Binding a polar, charged site on a DUF5329 protein

How do you hold on to a surface that is already comfortable in water? Our site, on a DUF5329 domain-containing protein from Adhaeribacter, mixes charged side chains, small polar ones and exposed backbone, with some hydrophobic surface among them. Any polar group we bury gives up water and needs a partner in return.

The target sequence: MHKLFTFTFALLLTGWSQQVMAQQGKTGGIKPATVSARKLTEDQKIEHLINYIRGLEGATFIRNGSEYSAKAAAEHLELKRKNAGSRIKTARQFIDNLASESSMSGKKYQIRMKEGKTYFSRELLLKELERIEK

The starting design, a three-helix minibinder of 78 residues: MLEEIGKELNRIEDAFEGGKVKTREDYLKVEIRLSRILQRLEREFGSDDPAYRRRAVDLYEMARKYYNFVVKKLLGQA

Predicted starting complex, target first:
Amino acid sequence: MHKLFTFTFALLLTGWSQQVMAQQGKTGGIKPATVSARKLTEDQKIEHLINYIRGLEGATFIRNGSEYSAKAAAEHLELKRKNAGSRIKTARQFIDNLASESSMSGKKYQIRMKEGKTYFSRELLLKELERIEK
Amino acid sequence: MLEEIGKELNRIEDAFEGGKVKTREDYLKVEIRLSRILQRLEREFGSDDPAYRRRAVDLYEMARKYYNFVVKKLLGQA
Repeated sequence: MHKLFTFTFALLLTGWSQQVMAQQGKTGGIKPATVSARKLTEDQKIEHLINYIRGLEGATFIRNGSEYSAKAAAEHLELKRKNAGSRIKTARQFIDNLASESSMSGKKYQIRMKEGKTYFSRELLLKELERIEK
Repeated sequence: MLEEIGKELNRIEDAFEGGKVKTREDYLKVEIRLSRILQRLEREFGSDDPAYRRRAVDLYEMARKYYNFVVKKLLGQA
């Protein structure tokens, strides 16, 4: 009902989000959690994205005609990240180079969400990254 | 069955992307696994069930992409 589908209001409308952030700056004494001392590191962003995937309850990850859980998908991404080591420095690189498509075939990774709709993994991860970088 | 083959392809990809296929011997073992997968899938092309046949062809095409990737790595390692 209302809670799940009100997210459309949050994204689109007009310079609204900028005014919200400006109000917090004016109070001076109460620091927003996003003030520079609390800015997420790239490693924290990547960890968040993997945990975001892990937490997609009821989602089905699809690869080569086989389905696997959100937990298994998150573990796969952790292995890819560990193997990539210092070659992946940013959350955007993590998405682009590890989490979007198979390095062997170029096939884009897909997620079927609990409600039945299928998305490319890249779409969901970029949207979540944008959310946590605001 | 085709689901098992899909899972095996996924295990092969996971091994590559997790950094577990490093030596020439590792690559040759994977090449053999993929060659056997391709052979098994070819035998499924004769199925009387058109939906099953289509799935077998789709998996075959994917397995060939994996096979070509492995062969390119073997040739490029020298």

Helices 1 and 3 face the target's strand residues R63 and S66 to Y68, its N64–G65 turn, its S102–S105 loop and a helix bearing H76, K80 and N83. All structures and binding effects here are computational predictions, not measurements. Each design modifies the best one so far, which we call the parent.

1. E13S with V70Y is a large predicted regression from the parent. In helix 1, E13 forms a salt bridge with target R63, hydrogen-bonds to target S102 and Y109, and lies against target M104, which V70 only grazes. The variant cannot be placed reliably. Serine lacks glutamate's reach and charge, a plausible cause, though the bulky tyrosine may contribute.

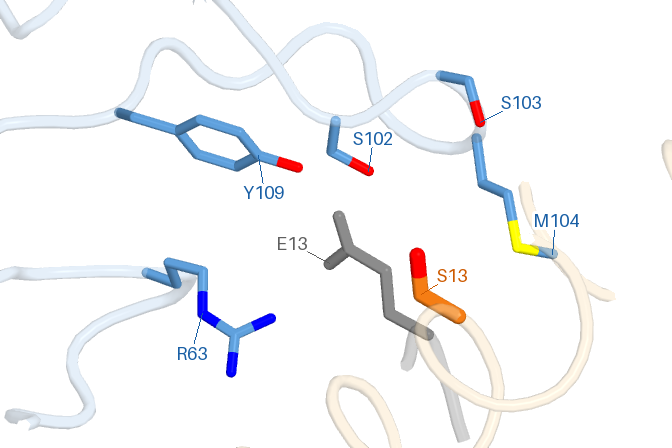
E13S near target R63, S102, M104 and Y109, with the old side chain gray, the new one orange and target residues blue. These views use one predicted model apiece and draw its polar contacts as dashes; some don't hold up in repeat predictions, and the text doesn't count them.

2. For E17K with G19F, computed affinity declines steeply. E17, in helix 1, pairs with target K80 and hydrogen-bonds to target H76, S103 and Y109, while G19, in the following loop, brushes target N83. Again, no convincing complex emerges. Setting lysine against lysine probably hurts, but we cannot separate that from replacing a flexible glycine.

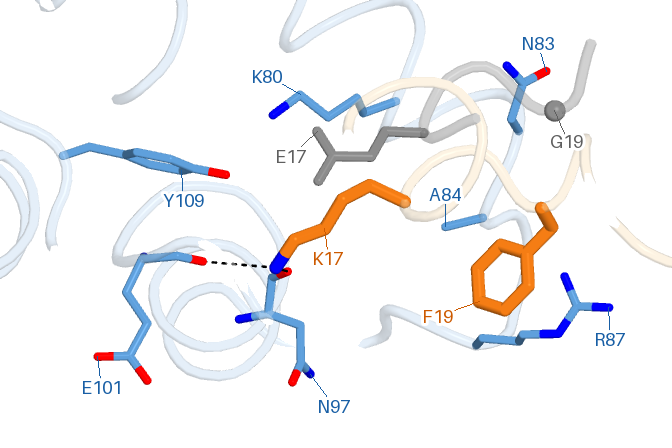
E17K and G19F near target K80, N83 and Y109.

3. The K29A, R36E, M62Q variant is predicted to bind far more tightly and becomes the parent. Positions 29 and 36, in helix 2, make no lasting target contact. In helix 3, M62 rests against target K107, whereas Q62 meets target N64, a reasonable neighbor for an amide. The binder repositions: its K7 and N10 reach target Y68, while its L9 leaves target N64. No single substitution can take the credit.

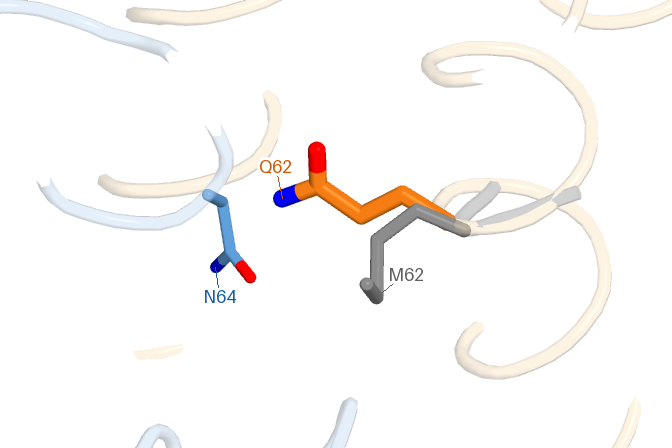
M62Q beside target N64, with the old binder overlaid on the new pose.

4. Checked in silico, K7F with G18S looks like an upgrade, and we carry both forward. Early in helix 1, phenylalanine keeps lysine's contacts with target S66 and Y68 but gives up a hydrogen bond to the backbone of target E67. An aromatic ring may suit that tyrosine better. Position 18 still only skims target N83, and binder E13 gains a bond to the backbone of target M104.

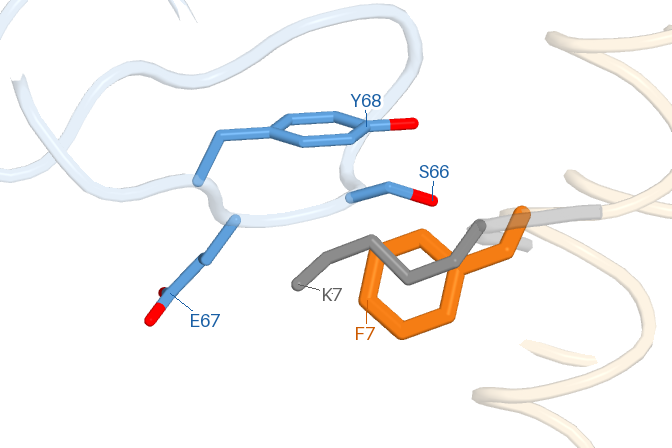
K7F beside target S66, E67 and Y68.

5. With R55V and K65R in place, predicted binding falls sharply. From helix 3, R55 hydrogen-bonds to the backbone of target N64 and G65 and to target S66. Valine, short and nonpolar, loses hold of that turn. R65 touches target S105 but lacks lysine's bond to its backbone. Losing R55 seems the greater cost.

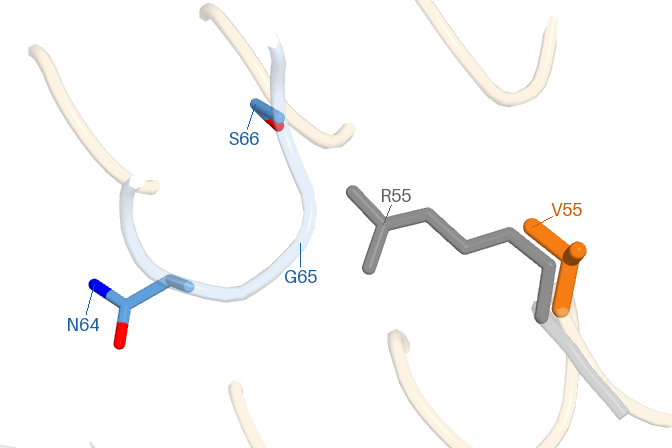
R55V at target N64, G65 and S66.

6. E17D with Y66F is a predicted step back from the parent. The shorter acid trades a salt bridge with target K80 for one with target R63, keeping its bond to target S103. F66, in helix 3, stays against target M104. The binder shifts, its F7 leaving target S66 and its N10 losing backbone hydrogen bonds with target R63. Those losses may outweigh the new contacts.

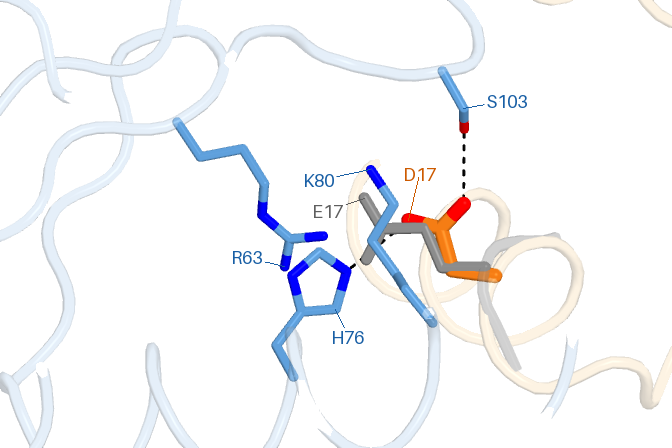
E17D among target R63, H76, K80 and S103, with the old binder overlaid on the new pose.

7. R55T with K65N brings a large decline in modelled affinity. Threonine is polar, yet like valine it does not engage the target's turn, suggesting that arginine's reach matters. N65 touches target S105 without the backbone bond. The pose also moves, and binder E13 loses its salt bridge with target R63.

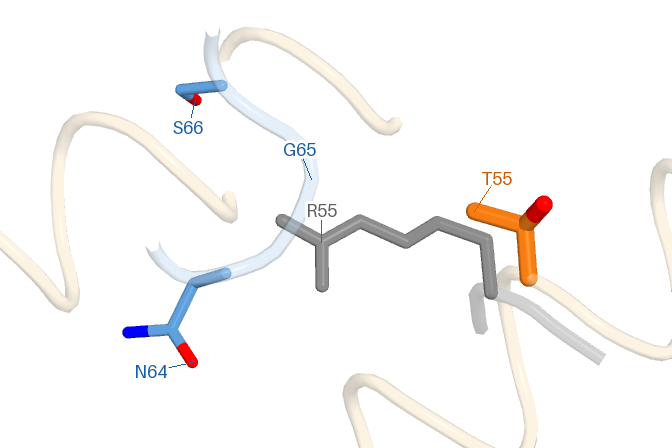
R55T at target N64, G65 and S66.

8. The N10D, A15E variant is expected to bind about as tightly as the parent, which stays. In helix 1, D10 keeps hydrogen bonds to target N64 and Y68 and adds a salt bridge with target R63. E15 loses alanine's contact with the target's own F7. Binder E13 and D14 already pair with that arginine, so another acid may add little.

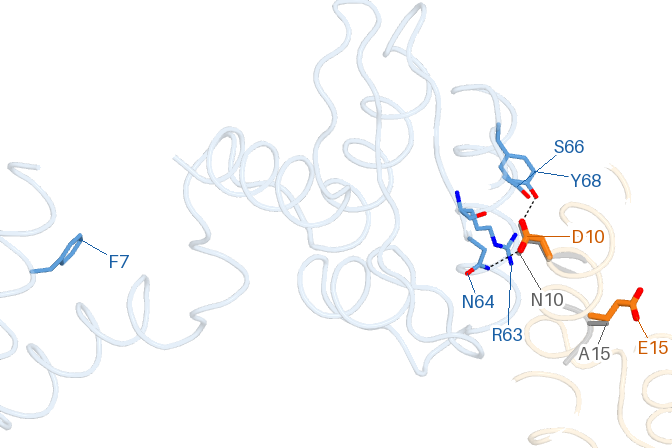
N10D and A15E with target F7, R63, N64, S66 and Y68.

9. On the computer, Q62R with Y66T looks like a major downgrade. In the parent, Q62 touches target N64 and Y66 covers target M104; the variant finds no dependable binding position. Threonine offers methionine much less surface than a ring does, and arginine may fit poorly by the turn. Either could be responsible.

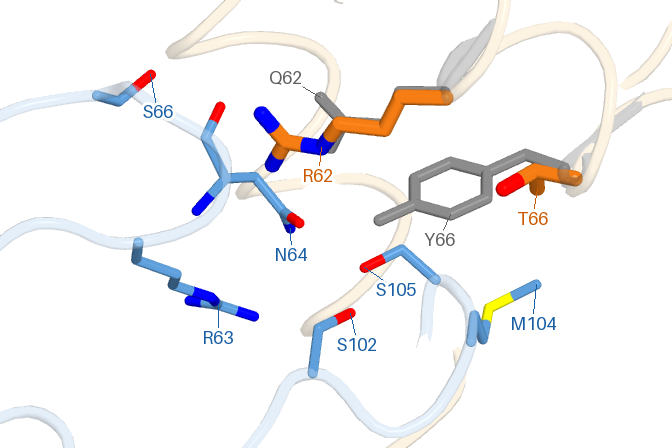
Q62R and Y66T near target N64, M104 and S105, with the variant overlaid on the parent's pose.

10. With F16L and K65I in place, predicted binding rises, giving us a new parent. L16, in helix 1, keeps phenylalanine's contact with target M104. I65 gives up the backbone bond to target S105 but nestles against both that serine and M104. Extra hydrophobic cover for the methionine plausibly helps, although leucine may share the credit. Since this bond looks dispensable, R55 becomes the likelier explanation for designs 5 and 7.

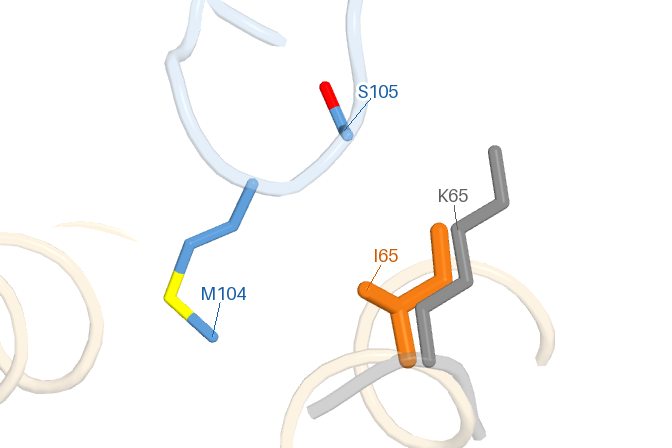
K65I beside target M104 and S105.

11. D26E with V57K shows no real computed change from the parent, so neither is kept. These positions, in helices 2 and 3, have no persistent target contact before or after, which fits the outcome.

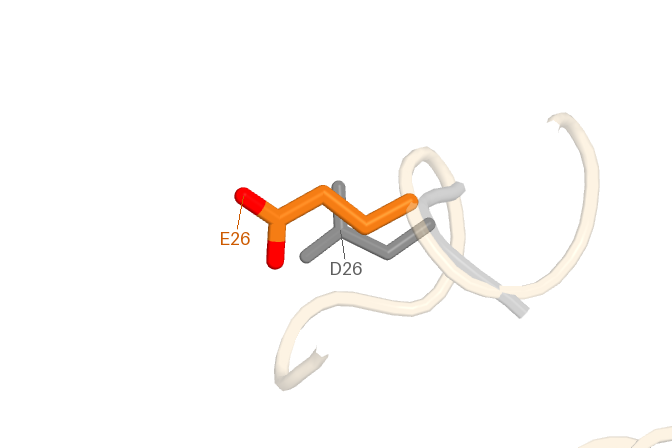
D26E, with no target residue close enough to draw.

12. For I32A with G76A, predicted affinity declines. Neither position 32, in helix 2, nor 76, in the binder's tail, engages the target in either form. The pose shifts, but the contacts do not explain the loss.

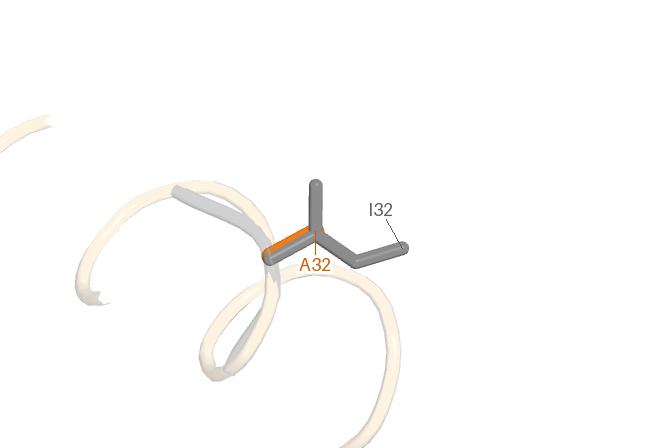
I32A, with the old binder overlaid on the new pose and no target residue nearby.

13. The E13A, E17I, R55Q variant is predicted to bind far less tightly. It removes E13's pairing with target R63, E17's bond to target S103 and the arginine that holds the target's turn. No trustworthy arrangement remains. Stripping so much polar complementarity probably explains this, though we cannot apportion the damage.

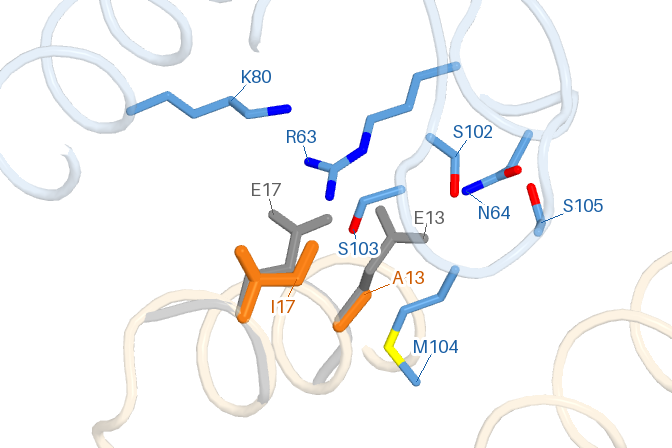
E13A and E17I near target R63, K80, S102, S103 and M104, with the variant overlaid on the parent's pose.

14. In the calculation, A15S with I32A looks like a wash, and the parent stands. Neither position maintains a target contact here, although the binder moves. So I32A does not always carry a predicted penalty.

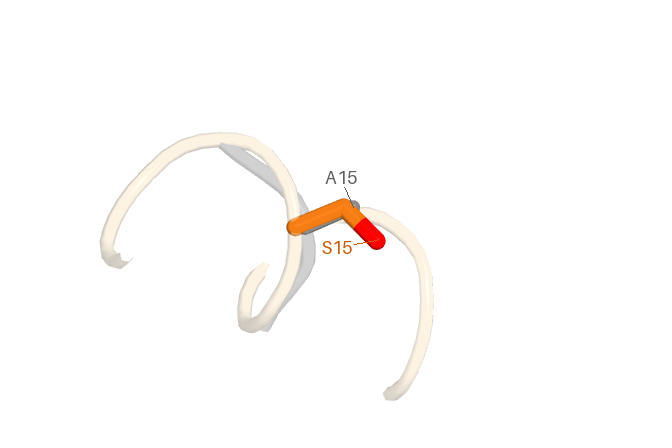
A15S, with no target residue close enough to draw.

15. With S35I and G76A in place, modelled binding stays level, and we keep the parent. Position 35, in helix 2, stays clear of the target, as does 76, though the pose changes. Each substitution from design 12 has now been tolerated in other company, leaving that decline unexplained.

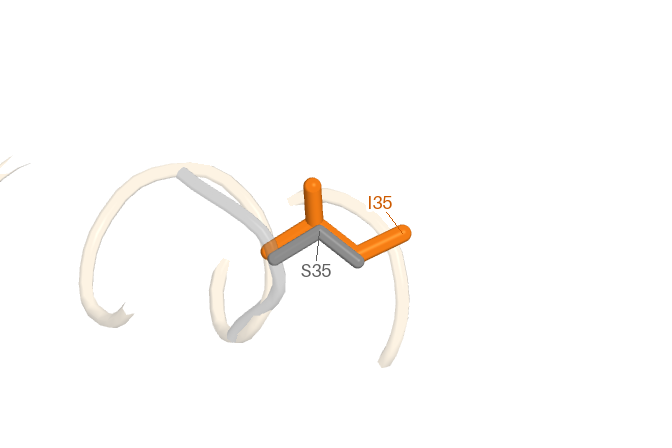
S35I, with no target residue close enough to draw.

16. E13R with R55H is a large predicted regression. Arginine puts positive charge where glutamate paired with target R63, and histidine is probably too short to reproduce R55's bonds to the target's turn. The variant has no credible docked position; both substitutions may contribute.

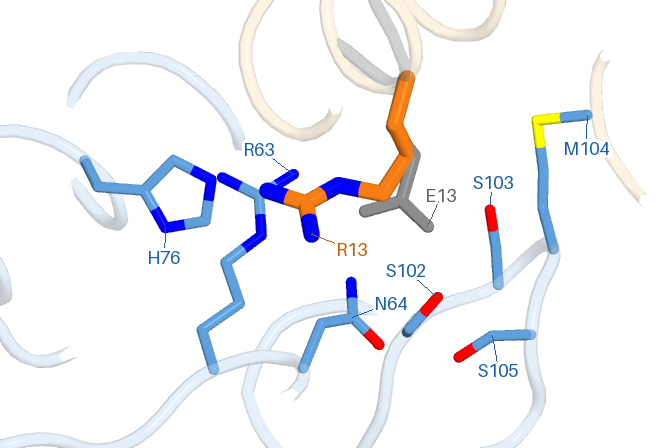
E13R near target R63, S102 and M104, with the variant overlaid on the parent's pose.

The best overall is design 10, carrying K7F, F16L, G18S, K29A, R36E, M62Q and K65I. It is predicted to bind far better than the start, with a confidently modelled interface.

Its sequence: MLEEIGFELNRIEDALESGKVKTREDYLAVEIRLSEILQRLEREFGSDDPAYRRRAVDLYEQARIYYNFVVKKLLGQA

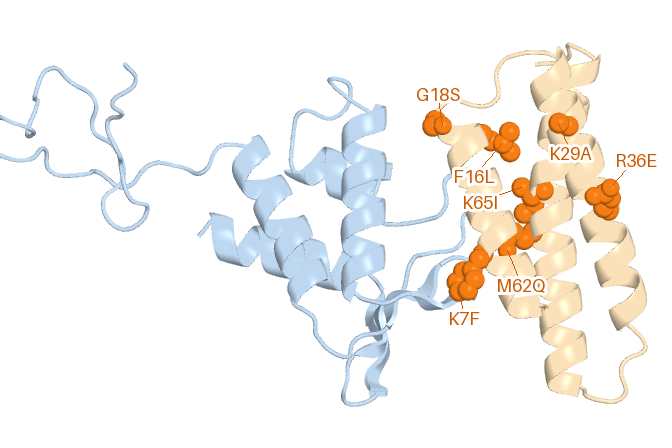
The final complex, with the target pale blue, the binder pale orange and side chains that differ from the start as orange spheres.

So what does this target want? The predictions favor acids at binder positions 13 and 14 facing target R63, glutamate at 17 reaching target S103, and asparagine or aspartate at 10 bonding to target N64 and Y68. They favor arginine at 55 for the turn, with glutamine at 62 beside target N64. Around target M104 they favor hydrophobic surface, supplied by binder L16, I65, Y66 and F69, and against target Y68, an aromatic ring at binder position 7.

They disfavor positive charge or lost acidity at binder positions 13 and 17, shorter replacements for R55, and a small polar residue at 66. Because substitutions always came in groups, these preferences remain inferences.